# An antibody Fv against a TnsA endonuclease C-terminal domain-containing protein

The starting design was an antibody Fv set against a helical face and neighbouring loops of a TnsA endonuclease C-terminal domain-containing protein from Bacillales. All structures and outcomes here are computed predictions, plausible but untested by experiment.

Target, possibly a single domain: MTEKQLPRQLAKNIEWVRETLLEGAEGKLDKESLSVVMLRFLLENDELPIREVLKQFDKTEELQKGTGLFLFRYLIAKKELIIDMTKKIDLSSKVSDLLI

Starting design: VH: QVHLQQSGAELMKPGASVKISCKATGYEKKFSLQEWVKQRPGHGLEWLGEIFEGSTVRHYNEKFKGKATFTTDTSSNTAYMQLSSLTSEDSAVYYCSRKEFRDRLEYWGQGTSVTVSS VL: DIVMTQATPSIPVTPGESVSISCRSNKSVKKFFFIYNFYWFLQRPGQSPRLLIFRGTNRYSGVPDRFSGSGSGTAFTLRISRVEAADVGIYFCLQNYGTYTTFGAGTKLELK

Structure prediction before any mutation:
Amino acid sequence: MTEKQLPRQLAKNIEWVRETLLEGAEGKLDKESLSVVMLRFLLENDELPIREVLKQFDKTEELQKGTGLFLFRYLIAKKELIIDMTKKIDLSSKVSDLLI
Amino acid sequence: QVHLQQSGAELMKPGASVKISCKATGYEKKFSLQEWVKQRPGHGLEWLGEIFEGSTVRHYNEKFKGKATFTTDTSSNTAYMQLSSLTSEDSAVYYCSRKEFRDRLEYWGQGTSVTVSS
Amino acid sequence: DIVMTQATPSIPVTPGESVSISCRSNKSVKKFFFIYNFYWFLQRPGQSPRLLIFRGTNRYSGVPDRFSGSGSGTAFTLRISRVEAADVGIYFCLQNYGTYTTFGAGTKLELK
Repeated sequence: MTEKQLPRQLAKNIEWVRETLLEGAEGKLDKESLSVVMLRFLLENDELPIREVLKQFDKTEELQKGTGLFLFRYLIAKKELIIDMTKKIDLSSKVSDLLI
Repeated sequence: QVHLQQSGAELMKPGASVKISCKATGYEKKFSLQEWVKQRPGHGLEWLGEIFEGSTVRHYNEKFKGKATFTTDTSSNTAYMQLSSLTSEDSAVYYCSRKEFRDRLEYWGQGTSVTVSS
Repeated sequence: DIVMTQATPSIPVTPGESVSISCRSNKSVKKFFFIYNFYWFLQRPGQSPRLLIFRGTNRYSGVPDRFSGSGSGTAFTLRISRVEAADVGIYFCLQNYGTYTTFGAGTKLELK
């Protein structure tokens, strides 16, 4: 199936998250343990902007800038965080606004 | 009114398996956390793990991985925990609990006593 | 794992007294948006655990204002003023900041 056979937004979102599944993505990061912590943080703060939750996660866990964003994409790619992939994933939105 | 009703007490033989149920009524939230907790007399409380509703992921305490298995039946709004290869150390009261993050609400089942005879 | 320690297993009290129950962790229960993922529970004999304090300091619905939580990082305290007979039971602290949720071993509050 080519990208032209998918809705444009769906294809963009799939591409954006898929790379986090690649072997070696984010090197030695403990993705499995940290993604569970990230999921809990997202759900416990579901009325805050996603961007703010991701930034606070990196700060609190003393991780490299962008780690929280990687884990967010990873959760979506694994279907552990279920969202409408046909719509733009807007990080200024609340977590509760994206979940289906 | 949310209520968590657990299955009744179980008397089991070593080596067997047991499956405990936890039925939720009046619960309609999609994004909740369901947990299992073990309590042995004099040993306090131990967290066995959690299920995030709407997710296929079961997050187990490493100590109980292989011992406990979580499943759900969404049509009946019932959670299950199976304990395998029972020993006397598995004799305990087991609680299910649920948290609704949005309203900061927490509910506990009444507990299920499992007794493993020697 | 974050280990929660309640060093005092039992505290005898007379009704009307005030009491503090302590809980320490071996690792910092880090603050997220000025909120601790830290909780206090009461278990009366023969009953399920009952949530008293969530997020470090917030009283759960129906919990009297004579219960208060405080502390930060590695040290947390539950204060109960004007203890009543109904307050007897075992008090547990809990954290769910880390990968695994962990409980303290409990502190039994009992009448003298």

Numbering runs sequentially along each chain. H: and L: mark the binder's heavy and light chains, and unprefixed residues belong to the target.

The heavy chain met the helix carrying R40. H:E50 formed a salt bridge with that arginine, H:F52 lay against L39, R40 and L43, and H:F101 covered L43 and E44. From the light chain, L:F32 and L:F33 reached the surface around F41, L48 and Q56, while CDR-L3 hydrogen-bonded to R40, E44 and E61.

## H:H59->S and H:F101->I

The predicted binding call for H:H59->S with H:F101->I was no change. In CDR-H2, the small serine only grazed V36, where histidine had packed. In CDR-H3, isoleucine kept L43 but traded E44 for D46. H:T56 gained hydrogen bonds to E80, perhaps offsetting those CDR-L3 lost to E44 and R40. The starting design remained the running best.

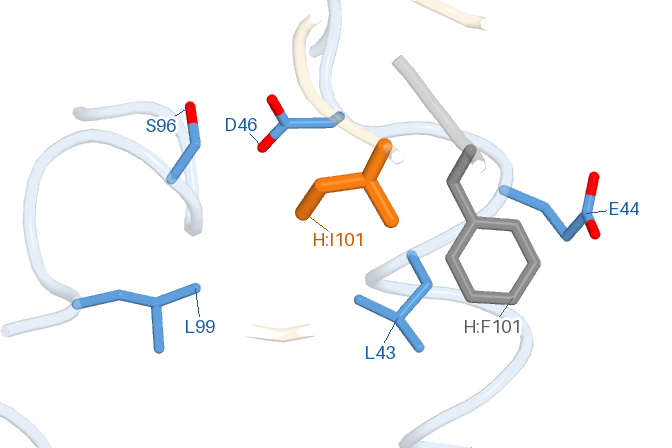
H:F101->I near L43, E44 and D46, with the old side chain gray, the new one orange and target residues blue. Each close-up shows one of several predicted models, with close polar atoms joined by dashes; the text goes by what most predictions agree on, which may be fewer bonds.

## H:E50->R and L:F32->T

In this binder, H:E50->R with L:F32->T reduced predicted binding. The candidate had no reliable placement on the target, so its contacts could not be read. Arginine replaced the acidic partner of R40, and threonine offered less nonpolar surface than the CDR-L1 ring that had touched F41, N45, V53 and Q56. Either could have hurt, and neither was kept.

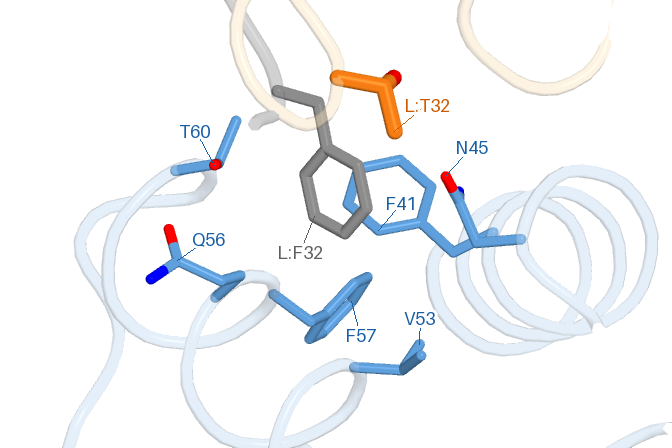
L:F32->T with F41, N45, V53 and Q56.

## H:H59->Y and H:R104->K

The likely effect of H:H59->Y with H:R104->K was weaker predicted binding. Tyrosine still packed on V36. Lysine in CDR-H3 lost the arginine's hydrogen bond to the E44 backbone and merely brushed D46, and CDR-L3 bonds to E44 and R40 also disappeared. Lysine preserves charge but offers less hydrogen-bonding reach, a possible cause that this pair could not isolate. Both were dropped.

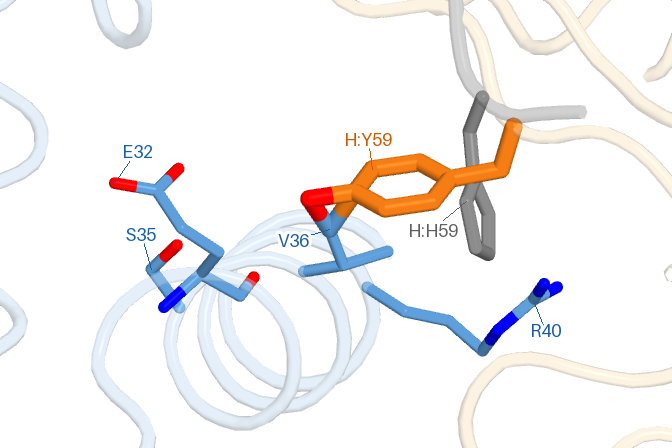
H:H59->Y beside E32, S35, V36 and R40.

## H:G54->T

With H:G54->T, modelled binding held steady. Glycine in CDR-H2 had skimmed I82, and threonine added only a glancing contact with E80. H:S55 gained packing on E80, while L:N96 lost its hydrogen bond to E44. This edge of the interface apparently had room for a small side chain. The running best was unchanged.

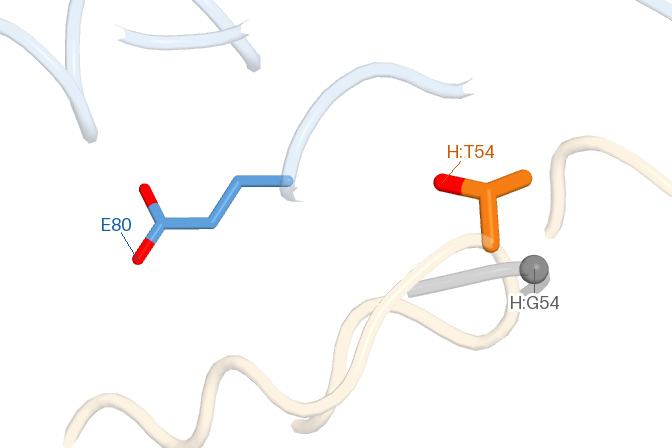
H:G54->T next to E80.

## H:F52->W

One would expect the H:F52->W candidate to bind more weakly than the running best. Tryptophan kept L39 and L43 but lost the phenylalanine's packing on R40. The larger ring system probably fitted this stretch of helix less well, so phenylalanine stayed.

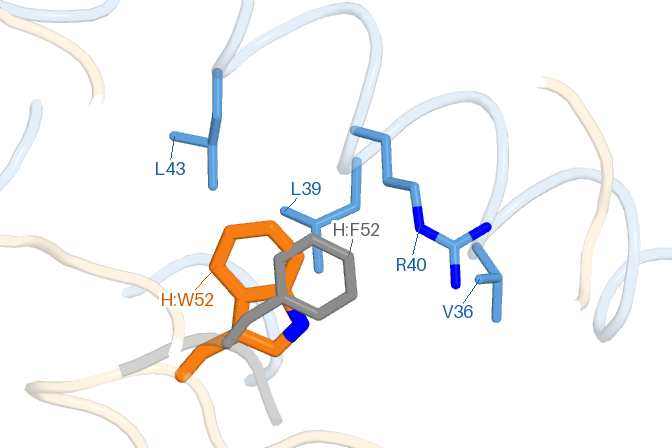
H:F52->W against V36, L39, R40 and L43.

## H:F101->E

After H:F101->E, the modelled interface was plausibly as stable as before. Glutamate gave up the ring's packing on L43 and E44, and H:D103 came close to the like-charged E44. However, H:K29 gained a salt bridge with D46 and H:R102 packed on E44, suggesting that neighbours could compensate. The substitution was not adopted.

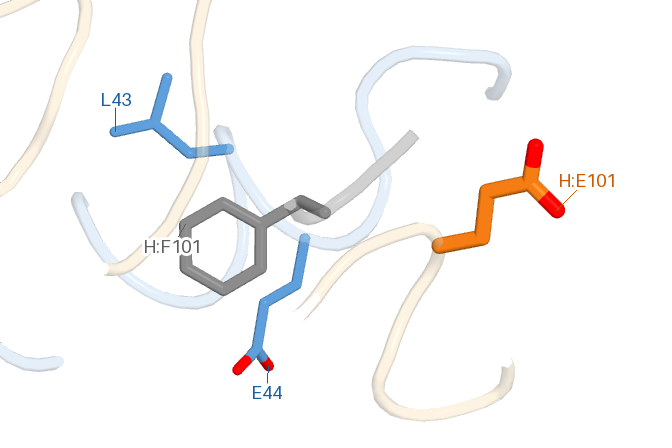
H:F101->E beside L43 and E44.

## L:Y97->T

The computed binding call for L:Y97->T was no change. The CDR-L3 tyrosine had packed on F41 and hydrogen-bonded to E61, whereas the shorter threonine only skimmed these and R40. L:K30 also lost its bond to the T60 backbone. The contacts did not explain why this cost so little. Tyrosine was retained.

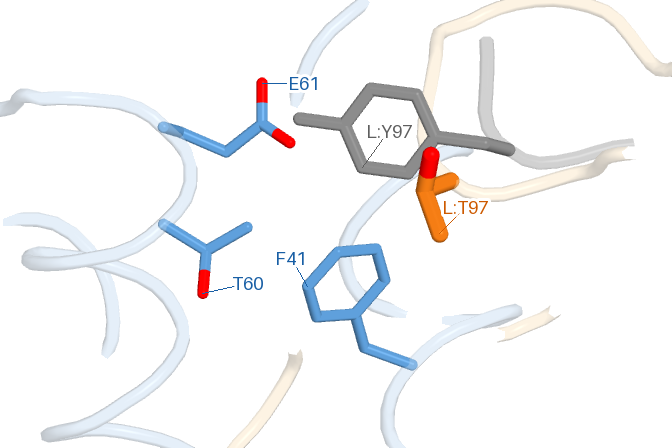
L:Y97->T near F41, T60 and E61.

## L:F32->L

In this binder, L:F32->L boosted predicted binding. Leucine kept F41 and Q56 and exchanged N45 and V53 for L48. The Fv shifted, bringing H:F31 onto L81, H:L33 onto R40 and H:E50 onto V36, while L:K30 left T60 and H:V57 left E80. A smaller, still hydrophobic side chain may have let the heavy chain settle better. This candidate became the running best.

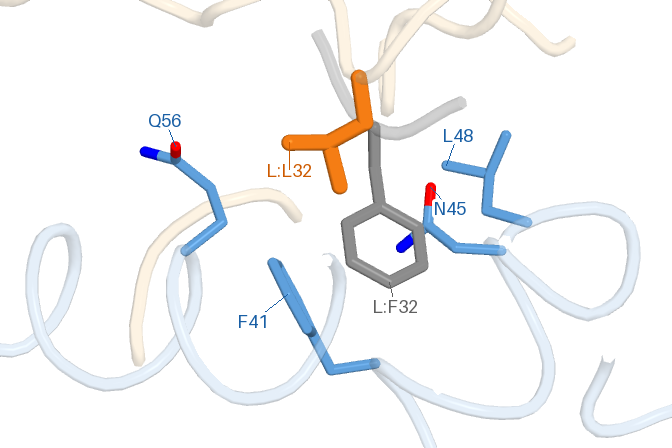
L:F32->L with F41, N45, L48 and Q56, the old binder overlaid on the new pose.

## L:I35->V and L:Y39->F

The likely effect of L:I35->V with L:Y39->F was much weaker predicted binding. In the running best, these CDR-L1 residues had engaged L48 and E44 respectively. Neither replacement held a consistent target contact, and L:N96 stopped packing on R40. Valine shortened the reach toward L48, and phenylalanine lacked the hydroxyl that had bonded to E44. Their separate costs were unknown, and both were discarded.

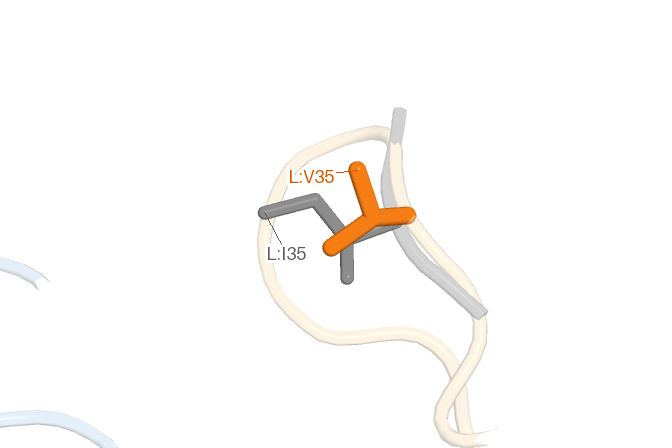
L:I35->V, with the old binder overlaid on the new pose and no target residue near enough to draw.

## H:F31->Y and H:G54->T

With H:F31->Y and H:G54->T together, modelled binding rose. The CDR-H1 tyrosine preserved packing on L43, L81 and L99 and added a hydrogen bond to the I82 backbone. Threonine only brushed E80, and H:R102 lost its bond to the I100 backbone. Since H:G54->T alone had been neutral, the hydroxyl on tyrosine seemed the likelier source, although that earlier comparison preceded the pose shift. Both substitutions entered the running best.

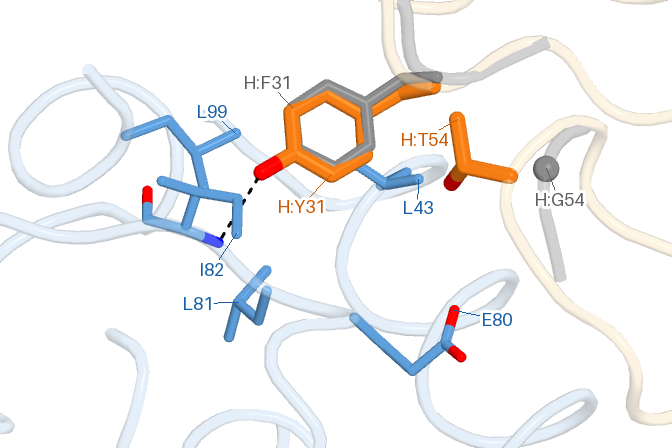
H:F31->Y and H:G54->T with L43, E80, L81, I82 and L99.

## H:Y31->N

One would expect the H:Y31->N candidate to bind far more weakly than the running best. Asparagine still touched L43 and L99 but lost L81 and the bond to I82. H:L33, H:H59 and H:R102 lost packing too. A short amide presumably could neither fill this leucine patch nor reach the backbone beyond it. Tyrosine stayed.

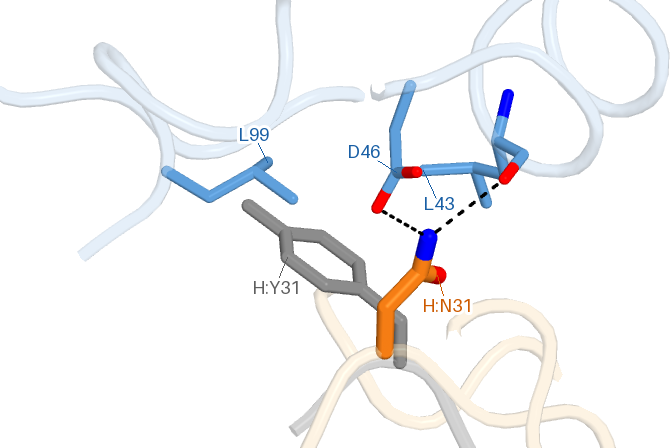
H:Y31->N near L43, D46 and L99, the old binder overlaid on the new pose.

## H:V57->N and L:T99->R

After H:V57->N with L:T99->R, the modelled interface was plausibly more stable. Asparagine in CDR-H2 kept E32 and exchanged packing on V36 for a hydrogen bond to S35. Arginine in CDR-L3 preserved main-chain bonds to R40 and E61, replacing threonine's side-chain bond to E61 with packing on L34 and E61. H:H59 also gained a bond to S33, and L:L32 packed on N45. A polar amide and a long side chain both seemed suited to this mixed surface, but neither was tested alone. The pair joined the running best.

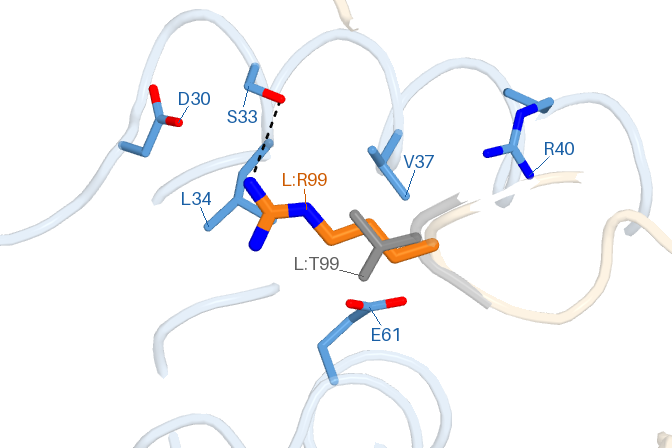
L:T99->R with L34, V37, R40 and E61.

## L:K31->N and L:F33->D

The predicted binding call for L:K31->N with L:F33->D was no change. Where lysine had made no lasting contact, asparagine bonded to N45 and packed on L48. Aspartate kept L48 but lost the ring's contacts with P49 and E52, and L:L32 came away from F41, N45 and Q56. New polar contacts in the light chain may have balanced the lost packing. Neither substitution was carried forward.

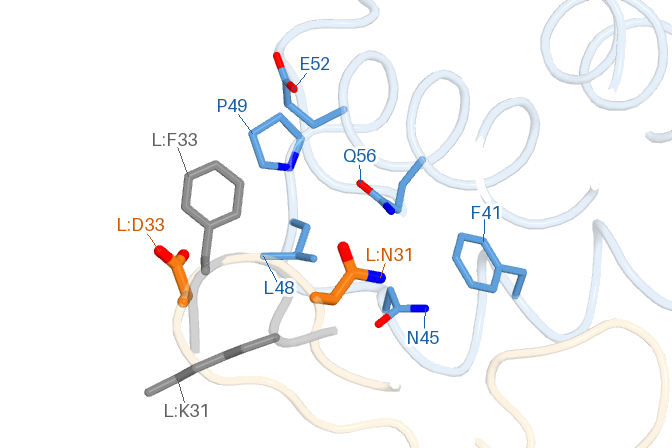
L:K31->N and L:F33->D around N45, L48, P49 and E52.

## H:F52->L and H:F101->L

In this binder, H:F52->L with H:F101->L reduced predicted binding. H:L52 kept L39 and picked up E80 but lost V36, R40 and L43, while H:L101 retained L43 and E44. Elsewhere, H:R104 lost its bond to the L43 backbone. Given the earlier sensitivity at H:F52 and tolerance at H:F101, the loss of the H:F52 ring was the more probable cause, though unproven. Both phenylalanines stayed.

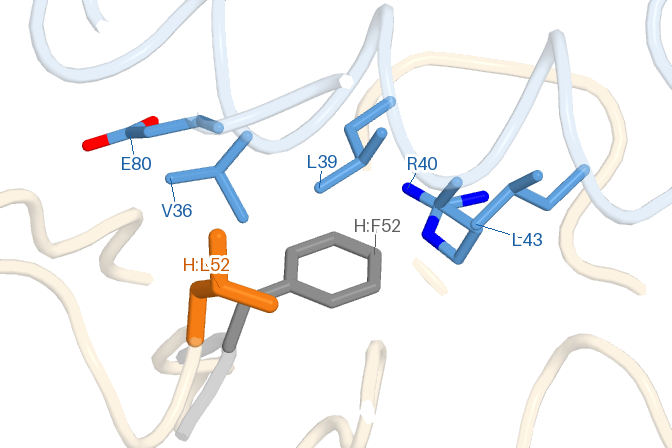
H:F52->L among V36, L39, R40, L43 and E80.

## H:L33->M and H:E50->R

The likely effect of H:L33->M with H:E50->R was weaker predicted binding. Methionine in CDR-H1 only grazed R40, where leucine had packed, and arginine replaced the salt bridge with a positive charge close to R40. The Fv shifted, and H:Y31 left L81. Repulsion would fit both candidates carrying H:E50->R, although each included another substitution. The running best stood.

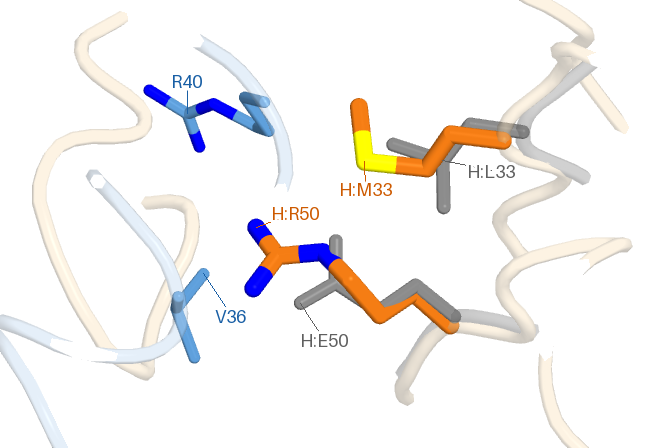
H:L33->M and H:E50->R near V36 and R40, the old binder overlaid on the new pose.

## The final design

The best design overall carried L:F32->L, H:F31->Y, H:G54->T, H:V57->N and L:T99->R. It was predicted to bind far better than the starting design, with a confidently modelled interface.

Final design: VH: QVHLQQSGAELMKPGASVKISCKATGYEKKYSLQEWVKQRPGHGLEWLGEIFETSTNRHYNEKFKGKATFTTDTSSNTAYMQLSSLTSEDSAVYYCSRKEFRDRLEYWGQGTSVTVSS VL: DIVMTQATPSIPVTPGESVSISCRSNKSVKKLFFIYNFYWFLQRPGQSPRLLIFRGTNRYSGVPDRFSGSGSGTAFTLRISRVEAADVGIYFCLQNYGRYTTFGAGTKLELK

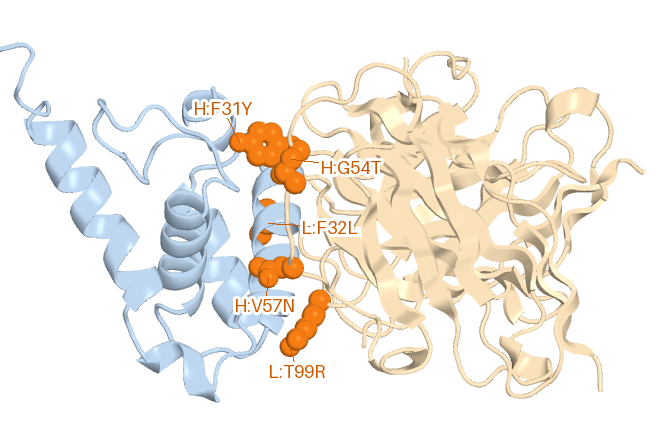
The whole final complex, with the target pale blue, the binder pale orange and side chains that differ from the start as orange spheres.

## What this target wants

The predictions favored a binder built around the helix from V36 to E44. They favored an acid at H:50 facing R40, leucine at H:33 alongside it, and phenylalanine at H:52 spanning V36, L39, R40 and L43. The patch of L43, L81 and L99 suited an aromatic at H:31, preferably a tyrosine able to bond to the I82 backbone.

On the light chain, leucine was preferred at L:32, against F41 and L48. Isoleucine at L:35 and tyrosine at L:39 were best kept together, engaging L48 and E44. Asparagine at H:57 and arginine at L:99 were favored as a pair, and arginine at H:104 appeared worth retaining near L43 and D46. H:54, H:101 and L:97 tolerated the single substitutions tried.

The predictions argued against a positive charge at H:50, a short polar residue at H:31, and a bulkier or nonaromatic residue at H:52, though the charge and nonaromatic cases rested on paired substitutions. They also cautioned against assuming that conservative changes near L48 and E44 would be harmless.